Reviewing a nanobody against a RelE/StbE family toxin

A phenylalanine, set beside a second one in a loop, is the most distinctive residue of this site on a bacterial addiction module toxin of the RelE/StbE family. The site also takes in strands and part of a helix. Every complex described here is a model, and every binding outcome is a prediction drawn from it, not a measurement.

The target sequence is: MVRINWTDQAVYDLKEIADFISKDSVKYARFQVKRLKTRTDILKTNPFSGQNTDFFNDKTIRQLTEGSYIIIYKIINESRIDILTVHHTARNLNKRNLGL

The starting nanobody is: QVQLQESGGGLVQAGGSLRLSCAASEHIPNLLAAGWFRQAPGKEREFVAAILVGADTTYYADSVKGRFTISRDNAKRTQYLQMSSLKPEDTAVYYCAALAGRGKLTSSTSYNYWGQGTQVTVSS

Here is the predicted structure of the unmutated complex.
Amino acid sequence: MVRINWTDQAVYDLKEIADFISKDSVKYARFQVKRLKTRTDILKTNPFSGQNTDFFNDKTIRQLTEGSYIIIYKIINESRIDILTVHHTARNLNKRNLGL
Amino acid sequence: QVQLQESGGGLVQAGGSLRLSCAASEHIPNLLAAGWFRQAPGKEREFVAAILVGADTTYYADSVKGRFTISRDNAKRTQYLQMSSLKPEDTAVYYCAALAGRGKLTSSTSYNYWGQGTQVTVSS
Repeated sequence: MVRINWTDQAVYDLKEIADFISKDSVKYARFQVKRLKTRTDILKTNPFSGQNTDFFNDKTIRQLTEGSYIIIYKIINESRIDILTVHHTARNLNKRNLGL
Repeated sequence: QVQLQESGGGLVQAGGSLRLSCAASEHIPNLLAAGWFRQAPGKEREFVAAILVGADTTYYADSVKGRFTISRDNAKRTQYLQMSSLKPEDTAVYYCAALAGRGKLTSSTSYNYWGQGTQVTVSS
């Protein structure tokens, strides 16, 4: 059985998502966090079920989509998967392109 | 705002070693990878090394493999580039960078945050 490890960055990202939503609804914030965590349960039995992307020269780095969120994970070995980060699909790319 | 600050650049003789550091002023949301790029006069900015923050997996340009080592202290929000067996062709401005979200590790356009650069000069 594959273990899902939530990295410190991924935990931080979930907290940021929850804090943002909690300005309007604490109940919905908890629901969204639960949905994101539950989305990764498939990886316990199907590690390669996420999308392989050409963004990495590494087939073990994959992504899942849940609503407006992208979950990036890495298959570490046959018994361990790390959730690396969780981010919103509409992330602002303008700061990236400035190169400052 | 997140700011990255390099330190440790300077003049060093060929065959020598130098350690670059880069600290972030605050936590970077969605941080996926920490990277180093360099730019020599008259050349395009090129990838040097990257580390996946959560997984400690490292990637290197072929020209520096075996000579350079990237590492990161996540508690200090600081990445390091240990450079050994330095050559005159390693002379460049070195930039630290951070990739938030997703993107190609070797592509400078994928990186969201950049330092101001630190000069490394390797004399023959």

Numbering runs sequentially along each chain, with no antibody scheme. At the start, the binder's CDR1 reaches target Q9, Y12, D13 and the strands, CDR2 meets target D58, I61 and K74, and CDR3 meets target Q63, I70 and H87. Each variant makes its swaps in the incumbent, the best binder so far, and is compared with it.

Y113S replaces a CDR3 tyrosine that has no steady contact with the target. Following the swap, the complex is predicted to be about equally stable, and the incumbent stays. Serine makes no lasting contact either, so the ring probably contributes little to the interface.

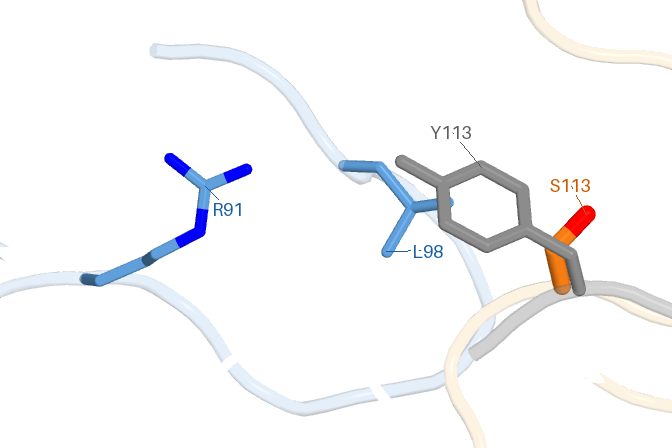
Y113S near target R91 and L98, with the old side chain gray, the new one orange and target residues blue. Dashes in these pictures mark polar contacts in a single prediction; a bond that most other predictions lack is treated as absent in the text.

Y59R replaces a CDR2 tyrosine that hydrogen bonds to target D58. If tested, it should come out behind the incumbent. Arginine bonds to the backbone of target F56 instead of pairing with D58, while binder T57 gains a hydrogen bond to target K74. A long, positive side chain may sit poorly so near that lysine.

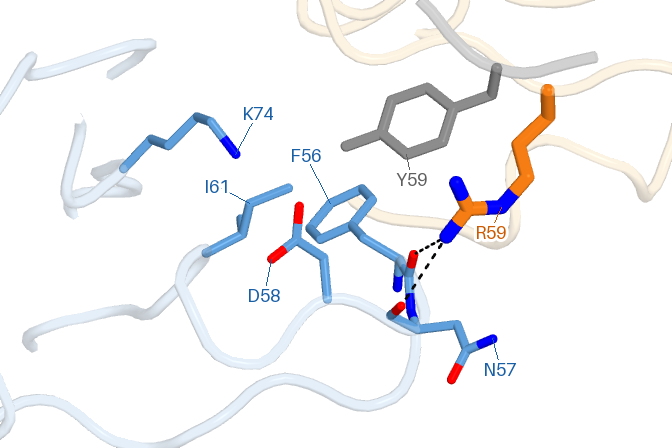
Y59R among target F56, N57, D58, I61 and K74.

L52W changes a CDR2 leucine resting against target I61. According to the prediction, it makes the binder far worse at holding the target. The model finds no reliable placement for the binder, perhaps because the indole is too bulky for this space.

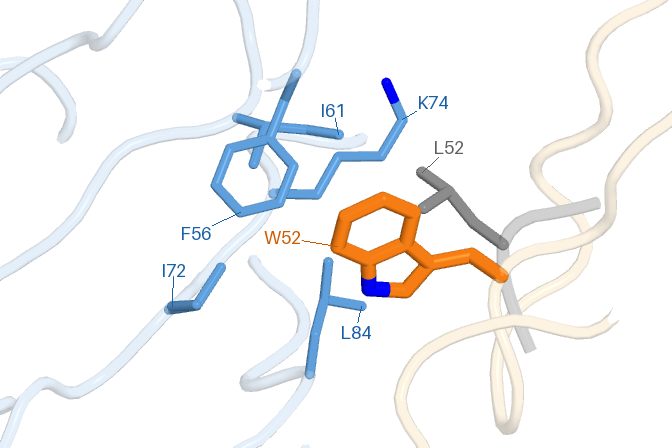
L52W with target F56, I61, I72, K74 and L84.

K104R exchanges a CDR3 lysine that has no lasting partner. The modeled complex is about as stable as before, and lysine stays. Arginine forms a salt bridge with target D54, but an exposed ion pair competes with water and may yield little net gain.

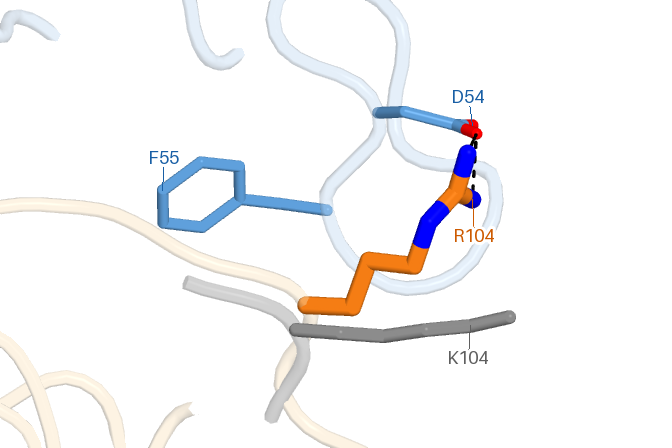
K104R beside target D54 and F55.

L52Q returns to the leucine against target I61. This variant is expected to trail the incumbent. Again the binding arrangement is uncertain. Glutamine is much nearer leucine's size but polar, so with the tryptophan result it suggests that the position needs both modest bulk and a nonpolar surface.

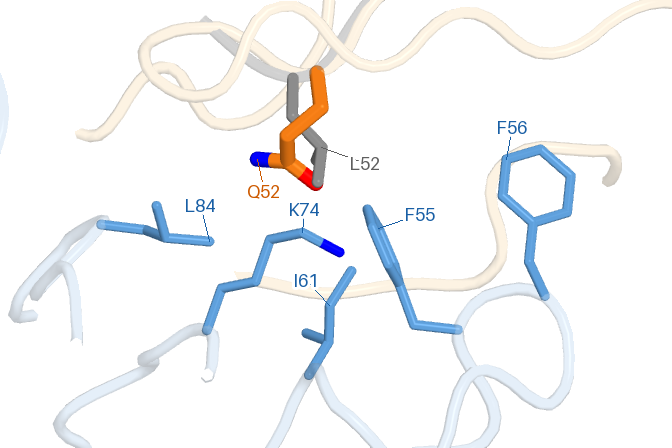
L52Q with target F55, F56, I61, K74 and L84.

G54H+Y111D alters a CDR2 glycine that grazes target T7, D82 and L84, and a CDR3 tyrosine with no steady contact. The prediction has this binder holding the target less well. It docks differently, with the histidine only brushing target Q9, T85 and H87 and the aspartate finding no partner. The glycine may leave no room for a ring, though either swap could be responsible.

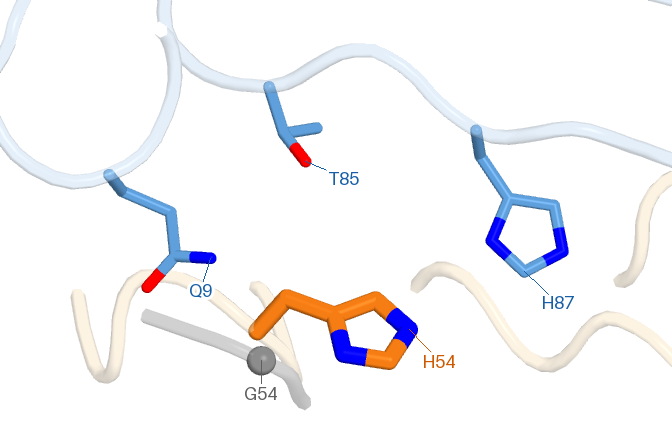
G54H with target Q9, T85 and H87, the old binder laid onto the new pose.

G101Y+G103N replaces CDR3 glycines, the first lightly touching target I72, T85 and H87 and the second target F55. Following these swaps, the complex is computed to be less stable. No dependable pose emerges. Glycine permits tight turns and close approach, and either new side chain might interfere with those.

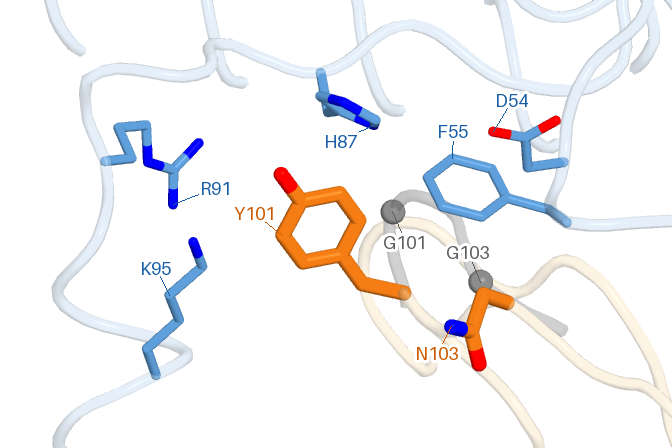
G101Y+G103N with target D54, F55, H87, R91 and K95.

L31V+L32M changes neighboring CDR1 leucines: L31 skims target Q9, L84 and T85, while L32 lies against target I72 and L84. If tested, the pair should come out far behind the incumbent. The model cannot place this binder with confidence. Both replacements are hydrophobic, so shape probably matters here, although their separate effects are unknown.

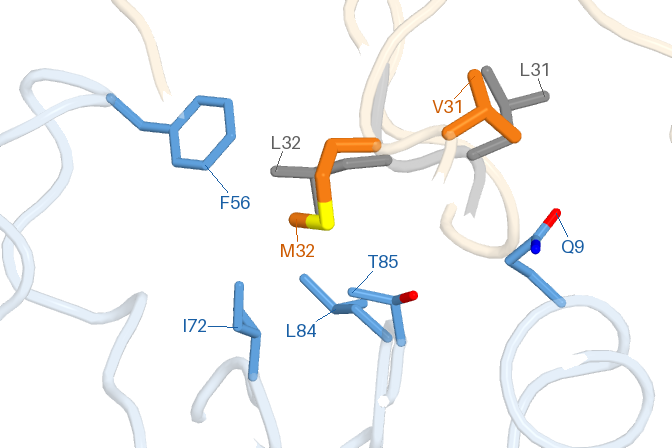
L31V+L32M with target Q9, F56, I72, L84 and T85.

N30G removes a CDR1 side chain that hydrogen bonds to target D13, R91 and the backbone of V86, and leans on target H87. The residue's own backbone also bonds to D13. According to the prediction, the swap makes the binder better at holding the target, and it becomes the incumbent. Glycine keeps only the backbone bond, and binder P29 now settles against target Y12. The freer loop may seat more comfortably, with the asparagine's bonds worth less than they appear.

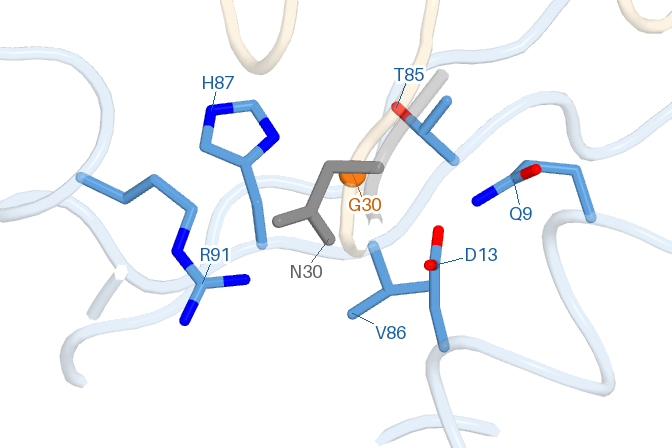
N30G with target Q9, D13, T85, V86, H87 and R91.

G30V puts a side chain on that glycine, whose backbone bonds to target D13. The resulting complex is predicted to be less stable. Valine keeps the bond and lies against target T85 and H87, and binder N112 gains a bond to the backbone of target L93, but binder P29 leaves target Y12. That proline contact is missing with both asparagine and valine, which suggests a side chain here hinders the loop's seating.

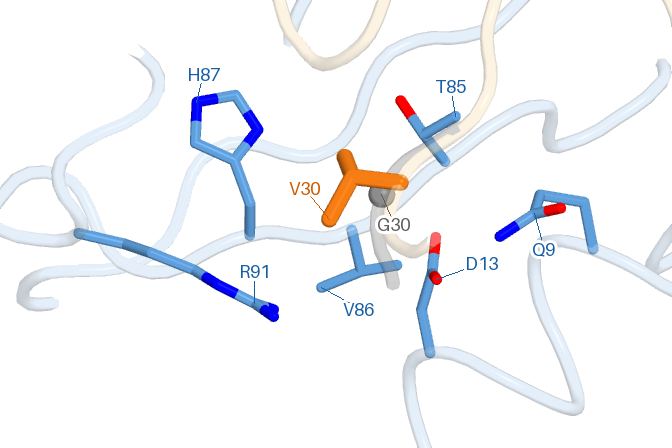
G30V with target Q9, D13, T85, V86, H87 and R91.

G54L+G103F enlarges the CDR2 glycine near target T7, D82 and L84 and the CDR3 glycine that brushes target F55 and F56. This variant is expected to fall far behind the incumbent. Its placement is unresolved. Crowding is a plausible cause and fits the earlier variants at both positions, but neither glycine has been changed alone.

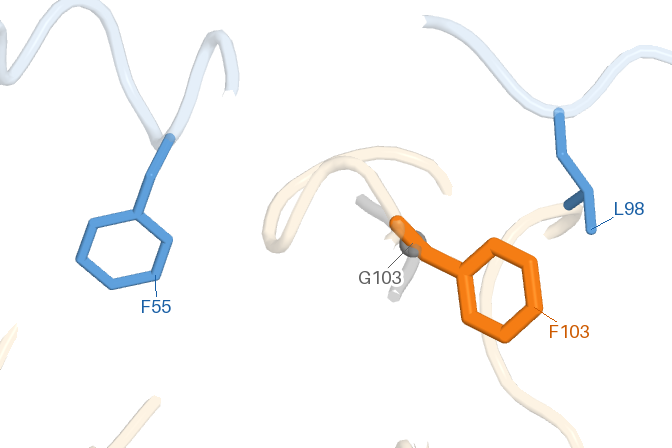
G103F with target F55 and L98.

R102M+L105Y makes both its swaps in CDR3. In the incumbent, R102 lies against target F55, I70 and H87, hydrogen bonds to target Q63 and uses its backbone to bond to target N92, while L105 rests on target F56. The pair is predicted to improve the binder's hold, and both swaps carry forward. The pose shifts, with methionine against target F55, F56 and I72 and tyrosine on F56. Binder G30 adds a backbone bond to target T85, binder L31 meets target Q9, and binder A33 meets target F56. A flexible nonpolar chain and an aromatic ring plausibly suit this greasy patch, though the credit cannot be divided.

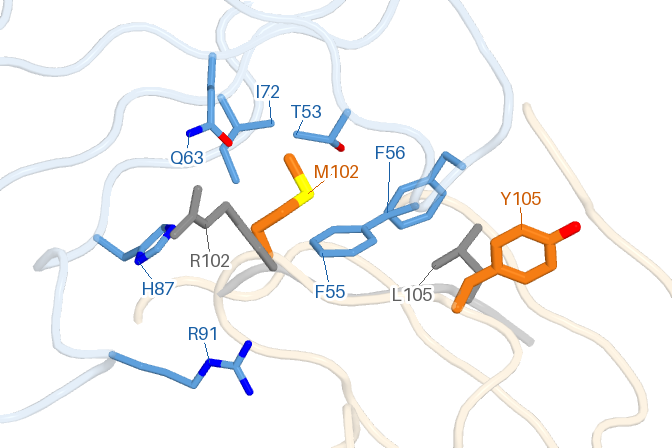
R102M+L105Y with target T53, F55, F56, Q63, I72, H87 and R91.

L31R+L52I changes the CDR1 leucine against target Q9 and the CDR2 leucine now against target F56, I61 and L84. Following these swaps, the modeled complex is less stable. Isoleucine keeps the same partners, but arginine only grazes target Q9, L84 and T85. Binder T57 meets target K74 and binder Y59 bonds to target D58, evidently without compensating. Looser packing at position 31 is a possible cause, as is isoleucine's different branching.

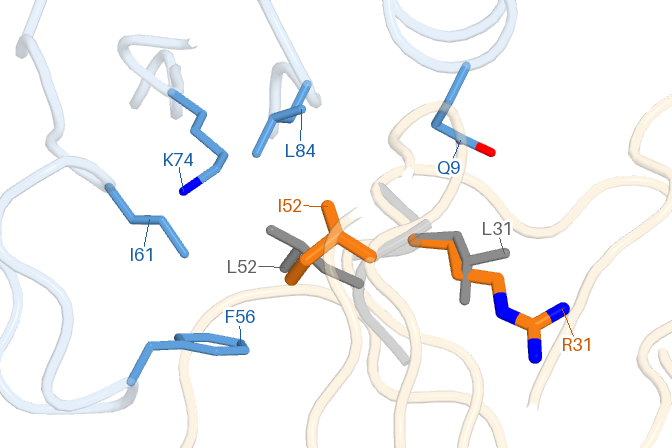
L31R+L52I with target Q9, F56, I61, K74 and L84.

Y59D replaces the CDR2 tyrosine, which in the incumbent lies against target F56. If tested, it should come out ahead, and it becomes the incumbent. Aspartate still touches F56, and the pose shifts again: binder L32 and A33 move from target F56 to F55, L32 also leaves target L84, and binder A50 reaches F56. No salt bridge appears to explain the gain. A shorter side chain may let the binder settle around the phenylalanines, which would also fit the result for the long arginine.

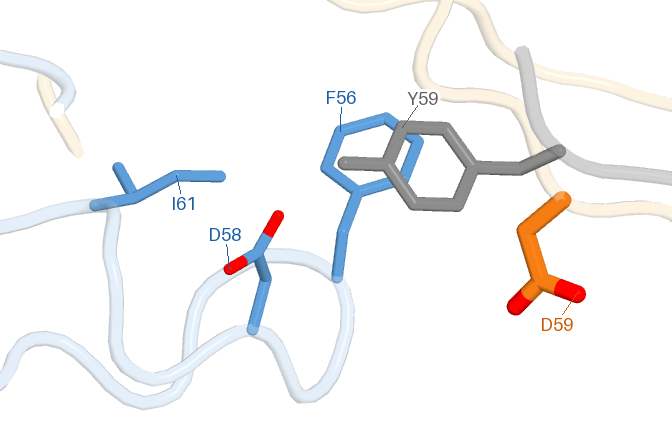
Y59D with target F56, D58 and I61.

Y105P replaces the CDR3 tyrosine that now covers target F55 and F56. According to the prediction, it makes the binder far worse at holding the target. Proline touches both rings and binder L32 regains target L84, but binder M102 loses target F55. Proline offers less surface and constrains the backbone, so it probably disturbs the loop's fit.

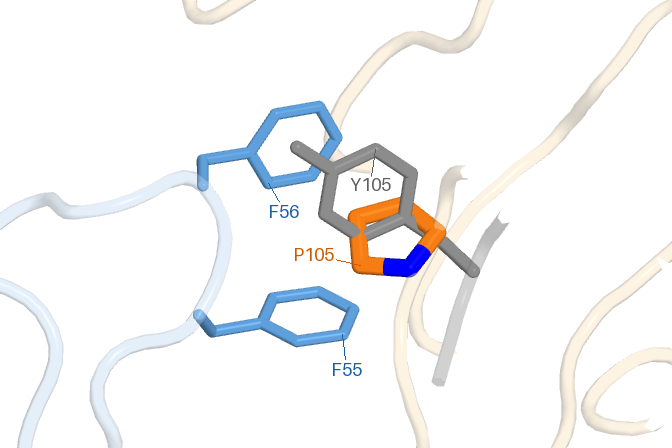
Y105P against target F55 and F56.

A100T changes a CDR3 alanine in slight contact with target N92. The complex is computed to be about equally stable, so alanine stays. Threonine finds no steady partner, suggesting that this position is peripheral.

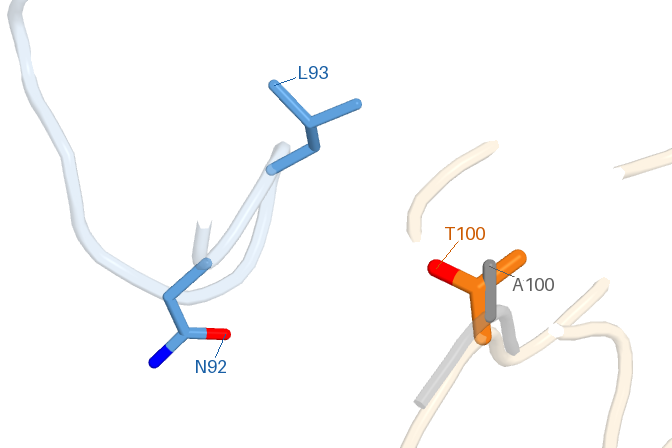
A100T near target N92 and L93.

The best design overall carries N30G+Y59D+R102M+L105Y. It is predicted to bind far better than the starting nanobody, and its interface is modeled with confidence.

Its sequence is: QVQLQESGGGLVQAGGSLRLSCAASEHIPGLLAAGWFRQAPGKEREFVAAILVGADTTDYADSVKGRFTISRDNAKRTQYLQMSSLKPEDTAVYYCAALAGMGKYTSSTSYNYWGQGTQVTVSS

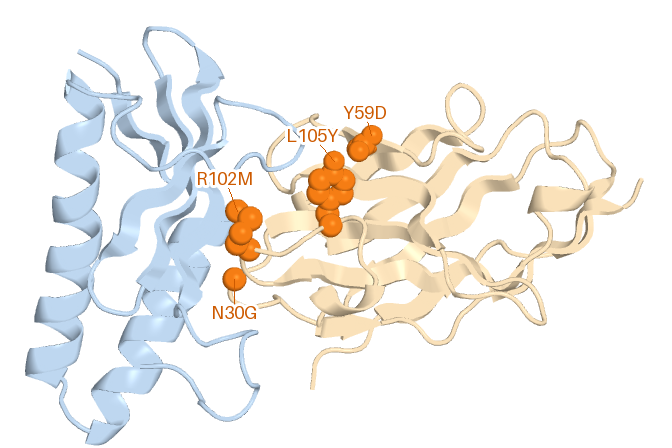
The whole final complex, target pale blue and binder pale orange, with side chains that differ from the start as orange spheres.

The predictions favor a binder that surrounds target F55 and F56 with mostly nonpolar side chains. Binder L32, A33, L99 and M102 meet F55, binder A50, T57 and D59 meet F56, and binder L52 and Y105 span both. Position 52, which also reaches target I61 and L84, does best as leucine. Methionine at 102 and tyrosine at 105 are favored together, and 59 prefers a short aspartate to tyrosine or arginine. In CDR1, the models favor glycine at 30, its backbone bonded to target D13 and T85, with binder H27 and P29 against target Y12 and binder I28 and L31 at target Q9.

The predictions argue against a very bulky or polar residue at binder position 52, arginine at 59, asparagine or valine at 30 and proline at 105. Replacing binder L31 or L32, or enlarging binder G54, G101 or G103, also looks unfavorable, though that evidence comes only from paired swaps. The swaps tried at 100, 104 and 113 make little predicted difference, and close packing appears to count for more on this target than extra polar bonds.